How does a binder grip a surface where greasy side chains lie among charged ones? This site on an anti-sigma factor antagonist from Alphaproteobacteria mixes tryptophan, phenylalanine and valine with several arginines and a loop's polar backbone. Burying the greasy parts is favorable, but polar groups that lose their water need new partners.

Target sequence: MPAMRRQIDVQTEQRHGYTVIRPRGEIDLHVSNDLRHALLKAVNAGAHVIVDMAGVNYIDSSGIASLIEAFQRARTRDQRFRLAAVPDSAMRVMRIAQLDRVFWIYDTVAAAAGEDA

Starting nanobody: QVQLQESGGGLVQPGGSLTLSCAASGYTLFIKAMGWFRQAPGKENEGVAAILGDDGRATYADSVKGRFTISRDNAKDTVYLRMNSLKPEDTAIYYCASSTSDSTSFSTFNYWGQGTQVTVSS

Predicted structure:
Amino acid sequence: MPAMRRQIDVQTEQRHGYTVIRPRGEIDLHVSNDLRHALLKAVNAGAHVIVDMAGVNYIDSSGIASLIEAFQRARTRDQRFRLAAVPDSAMRVMRIAQLDRVFWIYDTVAAAAGEDA
Amino acid sequence: QVQLQESGGGLVQPGGSLTLSCAASGYTLFIKAMGWFRQAPGKENEGVAAILGDDGRATYADSVKGRFTISRDNAKDTVYLRMNSLKPEDTAIYYCASSTSDSTSFSTFNYWGQGTQVTVSS
């Protein structure tokens, strides 16, 4: 029986002038290119982006690199690129590389979209 | 380290206009906000304008509201200060500044350029 390629579930929705991208599961070398492609597709289309990280239970350096690339692309296009609901495990990885100081990080998607008061 | 280079200062008549530029280089991904301060002869340094890198939200000192506009070009890591309706009281050395804080509050800016002179005189 042929081995099935592992894929990452990535949901998208429109919210208050943002494209919200919701990866779910483990983000590693095997699926980081799929995440990269989804993020860059939204950025290249001119979207302001929120990446909802609530469903990400693991992320490695390849997944982090995908986020950095999309962030840099959005920045040069004057598009907002925000992270929301980053789990503690992903936050620890980001802190080691000081990326918690680079990304614009919010507790919730609503906060990232400017809906909280 | 971040390096900040101001340009665009000069001599201008009252009521005139001038645009200042500040290019950032080095570790610019850590910059969350950029802004302008000024120091007139014999006076304390004061904040003029600040802008967030993410959404472009800006704050201005009351003395310049309606006359000055801060803007940014993130692709060039550059901020601009367009100064219209200039008055002799605007004569000062203008300093570019940056912050790693997600805030336009002038108290958060702690990295500074060398300054550029603006003189408003007939």
């Amino acid at each position: 029986m042929p081995a099935m390629r592992r894929q990452i579930d990535v949901q998208t929705e429109q919210r208050h002038g943002y494209t919200v991208i919701r990866p779910r599961g483990e983000i590693d070398l095997h699926v980081s290119n799929d995440l990269r492609h989804a993020l860059l597709k939204a950025v290249n289309a001119g979207a302001h982006v929120i990446v909802d990280m609530a469903g990400v239970n693991y992320i490695d350096s390849s997944g982090i690199a995908s986020l950095i690339e999309a962030f840099q692309r959005a920045r040069t296009r004057d598009q907002r690129f925000r992270l929301a609901a980053v789990p503690d495990s992903a936050m620890r990885v980001m802190r080691i590389a000081q990326l918690d100081r680079v990304f614009w990080i919010y507790d919730t998607v609503a906060a990232a979209a400017g809906e909280d008061a | 380290q971040v390096q900040l280079q101001e340009s665009g200062g000069g001599l201008v008549q009252p009521g005139g206009s001038l645009t200042l530029s500040c290019a950032a280089s080095g570790y610019t991904l850590f910059i969350k906000a950029m802004g302008w301060f000024r120091q007139a002869p014999g006076k304390e340094n004061e904040g003029v304008a600040a802008i967030l890198g993410d959404d472009g939200r800006a704050t201005y000192a009351d003395s310049v509201k309606g006359r000055f506009t801060i803007s940014r070009d993130n692709a060039k890591d550059t901020v601009y200060l367009r100064m219209n309706s200039l008055k002799p009281e605007d004569t000062a050395i203008y300093y570019c500044a940056s912050s790693t804080s997600d805030s336009t509050s002038f108290s958060t800016f702690n990295y500074w350029g060398q300054g550029t002179q603006v003189t408003v005189s007939s």

Residues are numbered sequentially along each chain, not by an antibody scheme. Every structure and binding change here is computed, with nothing measured at the bench.

At the start, the nanobody touches the target with its binding loops, CDR1, CDR2 and CDR3, and with part of its framework. Each round mutates the baseline, meaning the best design so far.

Round 1. The binder's Lys32, in CDR1, hydrogen-bonds to the backbone of target Arg101 and rests against Val102 and Trp104. Its Gly53, in CDR2, grazes that tryptophan. What do K32M and G53D do together?

Prediction: Computed binding goes down sharply, and the baseline stays. No reliable pose emerges. Methionine lacks lysine's hydrogen-bonding amine, while aspartate adds bulk and charge, so either could be responsible.

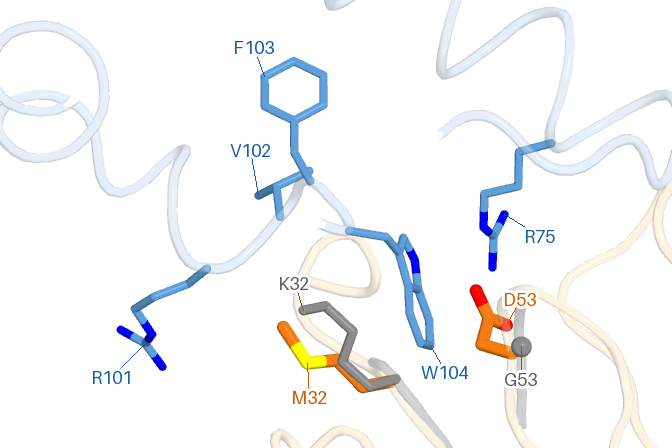
K32M and G53D, overlaid on the earlier pose near target Arg101, Val102 and Trp104, with old side chains gray, new ones orange and target residues blue. Here and below, any dashes link polar atoms that lie close in one sampled model; the description keeps to bonds found in a majority of the models.

Round 2. Binder Phe30, in CDR1, lies against target Gln98, Arg101 and Val102, and binder Asp102, in CDR3, against target Trp104. How does the pair F30W and D102S fare?

Prediction: Computed binding is essentially unchanged, and neither mutation is kept. Trp30 hydrogen-bonds to the backbone of target Gln98 and retains the other contacts, while Ser102 still meets target Trp104. Another aromatic ring seems tolerable at position 30, although opposing effects could be cancelling.

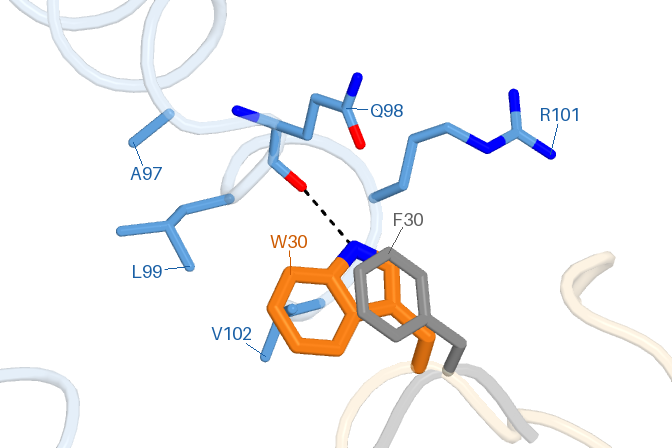
F30W beside target Gln98, Arg101 and Val102.

Round 3. What happens when D102K alone reverses the charge of the binder residue resting on target Trp104?

Prediction: The variant is a better predicted binder and becomes the baseline. Lys102 keeps the tryptophan contact and adds a hydrogen bond to the backbone of target Ile105. Its long, positively tipped chain probably suits an aromatic ring and nearby carbonyl better than a short acid does.

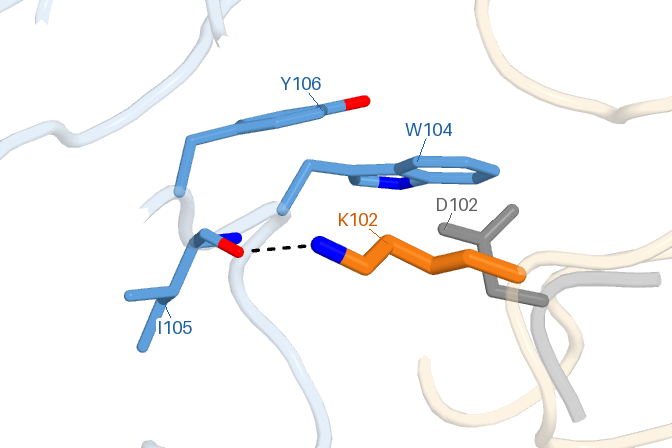
D102K with target Trp104, Ile105 and Tyr106.

Round 4. Binder Leu29, in CDR1, now touches target Gln72, Arg75 and Val102, while binder Lys102 meets target Trp104 and Ile105. What if both become tyrosine, through L29Y and K102Y?

Prediction: The pair comes out far behind in the prediction and is dropped. Its placement is too uncertain to interpret. A ring may crowd position 29, the lysine's charge may be missed, or both.

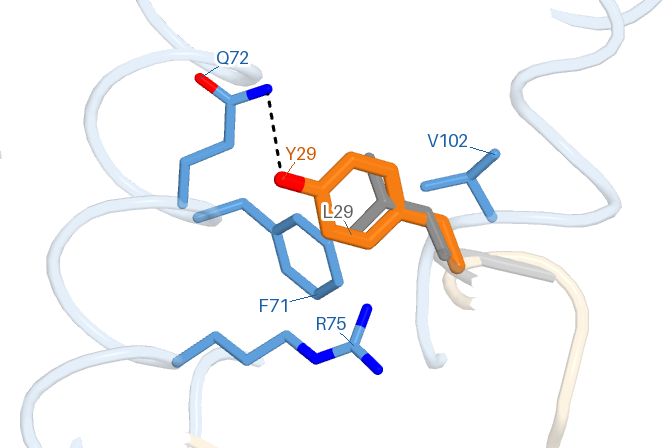
L29Y among target Phe71, Gln72, Arg75 and Val102.

Round 5. K102H puts a small ring where the binder's lysine contacts target Trp104 and the Ile105 backbone. Which way does computed binding move?

Prediction: It goes down, so Lys102 stays. His102 still lies against the tryptophan, but the bond to target Ile105 disappears. Histidine is shorter and mostly neutral, which suggests that reach or positive charge matters here.

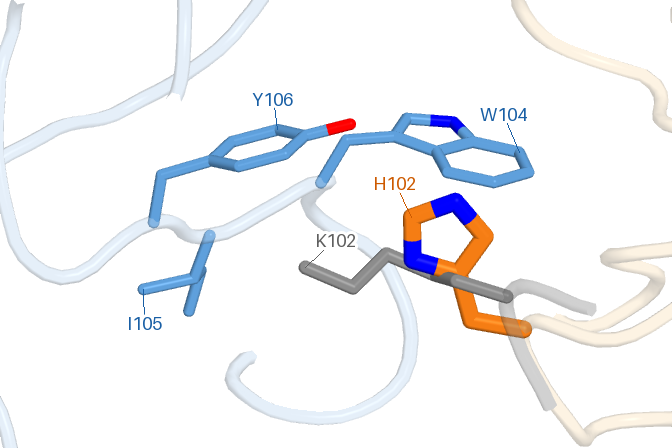
K102H with target Trp104, Ile105 and Tyr106.

Round 6. Binder Phe30 covers target Gln98, Arg101 and Val102. In CDR2, Asp55 touches target Arg80 and forms a salt bridge with Arg82. What comes of turning both into amides with F30N and D55Q?

Prediction: This is a much poorer predicted binder, and it is discarded. With no dependable pose, the cause is open: the mutations remove both a hydrophobic ring and a complementary charge.

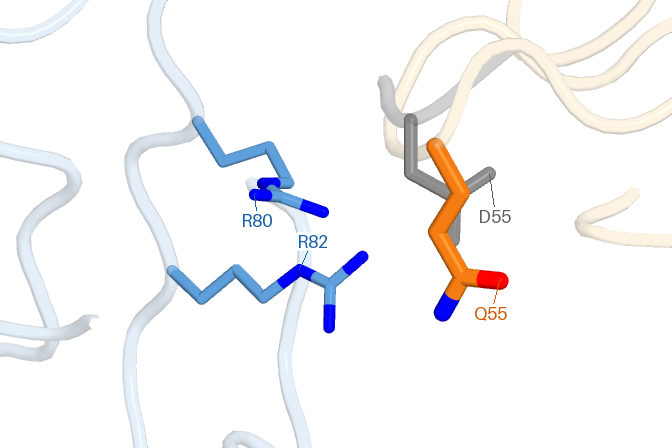
D55Q, overlaid on the earlier pose, near target Arg80 and Arg82.

Round 7. Binder Asp54, in CDR2, pairs with target Arg82 and touches Arg80 and Trp104. How does lengthening it with D54E work alongside L29Y, which replaces the leucine beside target Gln72, Arg75 and Val102?

Prediction: Computed binding goes down steeply, and the baseline holds. Yet Glu54 keeps the salt bridge and adds a hydrogen bond to the backbone of target Phe81, while Tyr29 meets target Phe71, Arg75 and Val102. Framework Asn74 loses its hold on target Arg75, so the larger side chains may shift the binder. A new hydrogen bond need not mean a better fit.

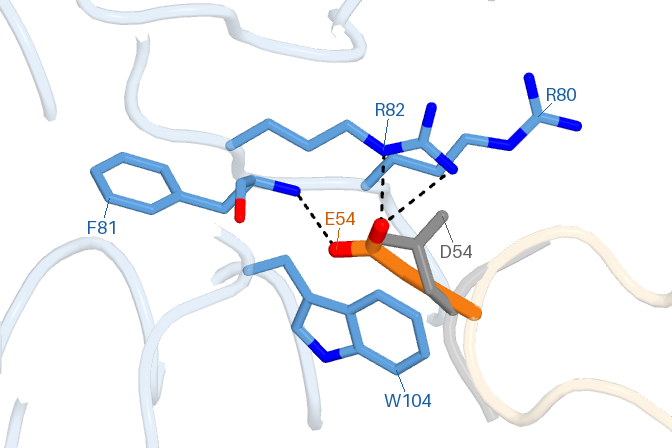
D54E with target Arg80, Phe81, Arg82 and Trp104.

Round 8. G53Y enlarges the binder glycine that skims target Trp104, and D54S shortens the acid paired with target Arg82. What is the result?

Prediction: The variant falls far behind in the prediction and is set aside, with no trustworthy pose. Serine cannot form a salt bridge, and tyrosine may not fit where glycine does.

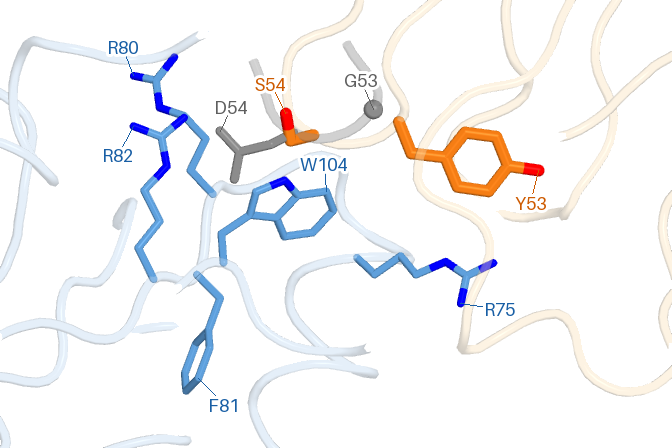
G53Y and D54S near target Arg80, Arg82 and Trp104.

Round 9. The binder's Ser103 and Thr108, both in CDR3, make no lasting contact with the target. What do S103P and T108D bring?

Prediction: Computed binding goes up, and both join the baseline. Neither new residue settles against the target. Elsewhere, binder Lys32 gains a hydrogen bond to the backbone of target Phe103, and binder Asp55 loses its salt bridge. Proline might stiffen the loop, but the contacts do not clearly explain the gain or assign it to either mutation.

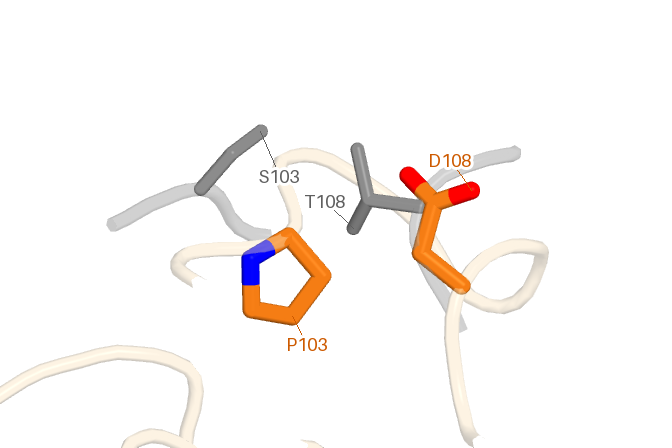
S103P and T108D, with no target residue near enough to draw.

Round 10. F30Q replaces the binder's ring against target Gln98, Arg101 and Val102, while D54Y puts a ring in place of the acid facing target Arg82. How does this exchange turn out?

Prediction: It gives a far poorer predicted binder, which is not kept and cannot be placed with confidence. As in round 6, a hydrophobic contact and a negative charge are removed together, and either loss could matter.

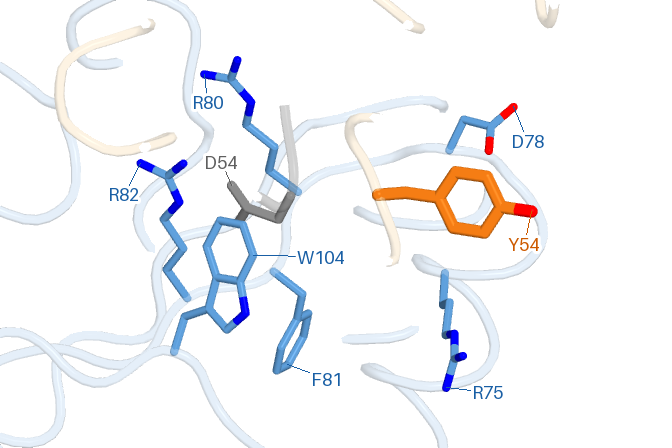
D54Y near target Arg80, Arg82 and Trp104.

Round 11. Binder Gly53 brushes target Trp104, and binder Lys102 leans on it. What follows from giving both small hydroxyl side chains with G53S and K102T?

Prediction: Computed binding goes down a long way, leaving the baseline in place. Ser53 and Thr102 each only graze the tryptophan, although binder Asp55 and Arg72 regain salt bridges. Losing the lysine's packing is a plausible cause, but Ser53 may contribute.

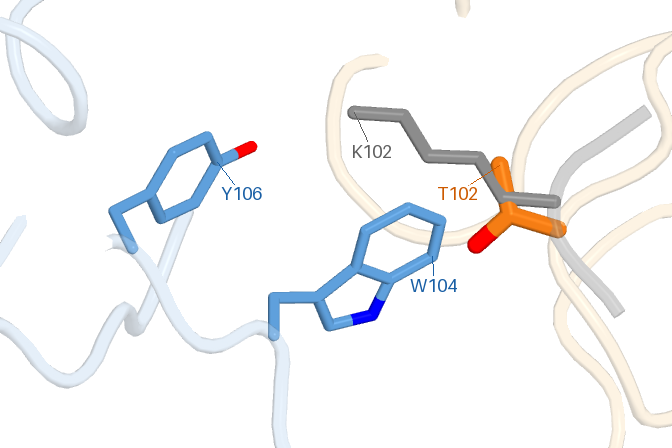
K102T beside target Trp104 and Tyr106.

Round 12. Binder Lys32 now hydrogen-bonds to the backbone of target Arg101, Val102 and Phe103 and lies along Trp104. What does removing its side chain with K32G do?

Prediction: The design comes out far behind in the prediction, so lysine remains. Gly32 makes none of those bonds and scarcely reaches target Trp104. This single mutation points to the lysine as an anchor, probably through its amine sitting among backbone carbonyls.

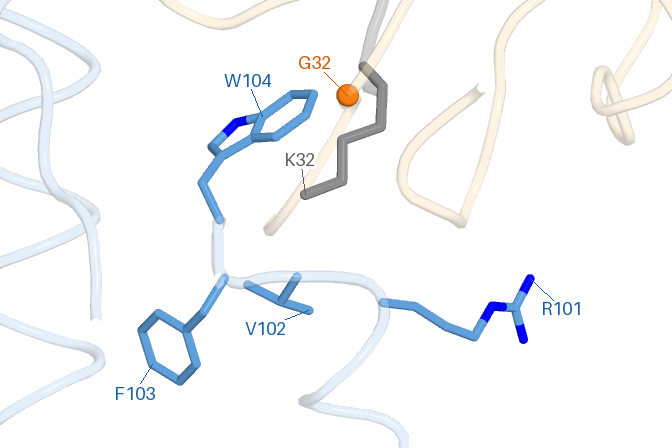
K32G with target Arg101, Val102, Phe103 and Trp104.

Round 13. K32E swaps the same backbone-binding lysine for a fairly long acid near target Arg101. How does that compare?

Prediction: This is a much poorer predicted binder, again not kept, and no convincing pose forms. Charged glutamate cannot donate hydrogen bonds to carbonyls. The methionine and glycine variants also lack a side-chain donor, so one explanation fits them all.

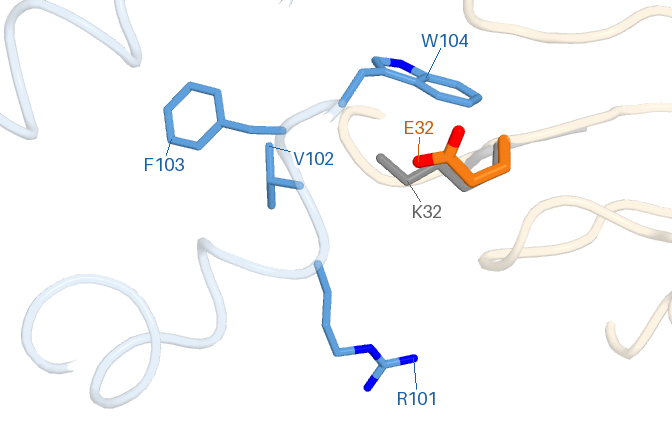
K32E, overlaid on the earlier pose, by target Arg101, Val102, Phe103 and Trp104.

Round 14. Binder Thr28, in CDR1, just reaches target Arg75, and binder Ser105, in CDR3, has no consistent partner on the target. What is the effect of T28I with S105D?

Prediction: The pair comes out ahead in the prediction and is carried forward. Ile28 still only brushes target Arg75, and Asp105 makes no stable contact, so the contacts leave the gain unexplained.

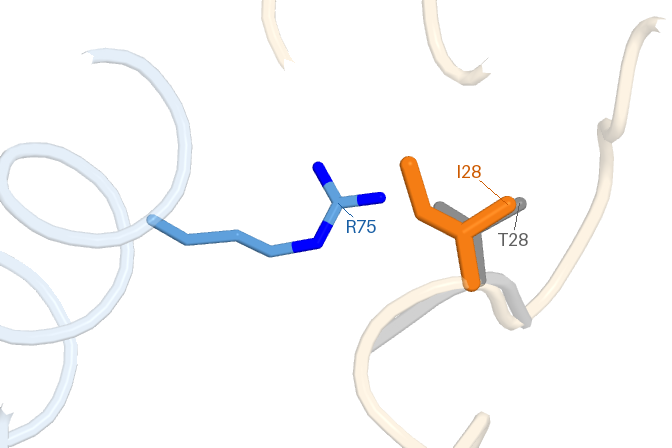
T28I beside target Arg75.

Round 15. Binder Gly53 sits at the fringe of target Trp104. What happens when G53L alone supplies a hydrophobic side chain there?

Prediction: Computed binding goes down, and glycine stays. Leu53 finds no lasting contact, and binder Leu29 loses target Phe71, even as contacts form with target Asp78 and Arg82. Glycine's small size or backbone freedom may help the binder sit well.

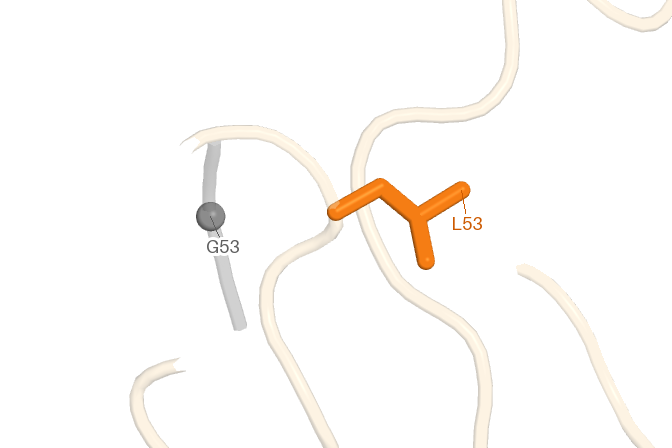
G53L, with the old binder overlaid on the new pose and no target residue near enough to draw.

Round 16. G53H changes that same glycine by target Trp104, and D54P replaces the binder aspartate paired with target Arg82. Where does this leave computed binding?

Prediction: It goes down heavily, and neither mutation is kept. The pose is unreliable. Proline removes the charge and constrains the backbone, while histidine adds bulk, so CDR2 may lose both its shape and its salt bridge.

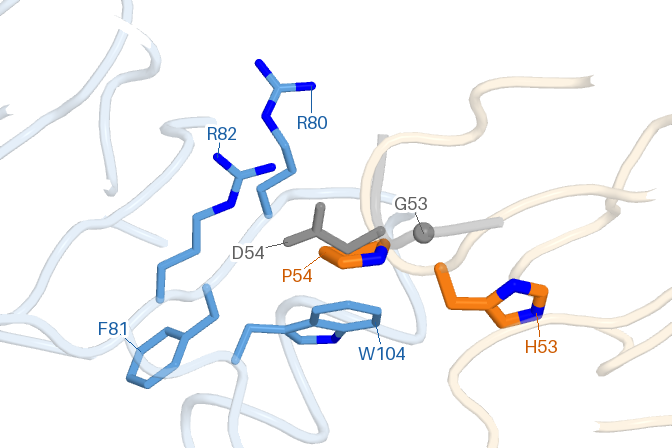
G53H and D54P, overlaid on the earlier pose, near target Arg80, Arg82 and Trp104.

The best design overall is the baseline from round 14, carrying T28I, D102K, S103P, S105D and T108D. It is a far better predicted binder than the start, and its interface is modelled with confidence.

Final sequence: QVQLQESGGGLVQPGGSLTLSCAASGYILFIKAMGWFRQAPGKENEGVAAILGDDGRATYADSVKGRFTISRDNAKDTVYLRMNSLKPEDTAIYYCASSTSKPTDFSDFNYWGQGTQVTVSS

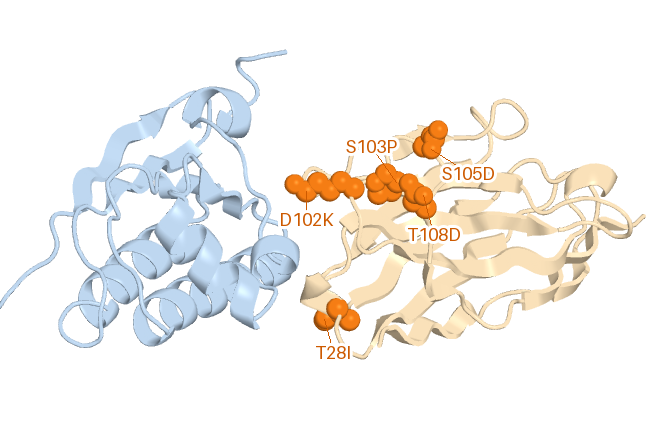
The final complex, with the target pale blue, the binder pale orange and side chains that differ from the start as orange spheres.

Against this target, the predictions favor lysines at binder positions 32 and 102. Both lie against target Trp104, and Lys32 also hydrogen-bonds to the backbone of target Arg101 and Val102. Single mutations support both lysines, and they favor glycine over leucine at binder position 53.

The other preferences are less certain because they come from paired mutations. The predictions favor binder Leu29 against target Phe71 and Gln72, an aromatic residue at binder position 30 against target Gln98, Arg101 and Val102, and the short acid Asp54 paired with target Arg82. They also favor S103P with T108D and T28I with S105D, which make little direct contact. Framework Asn74 and Asp77 hold target Arg75 in the model but are untested.

The changes to avoid, going by the predictions, are removing either lysine, adding a side chain at position 53, and combinations that put tyrosine at 29, put an amide at 30 or replace Asp54.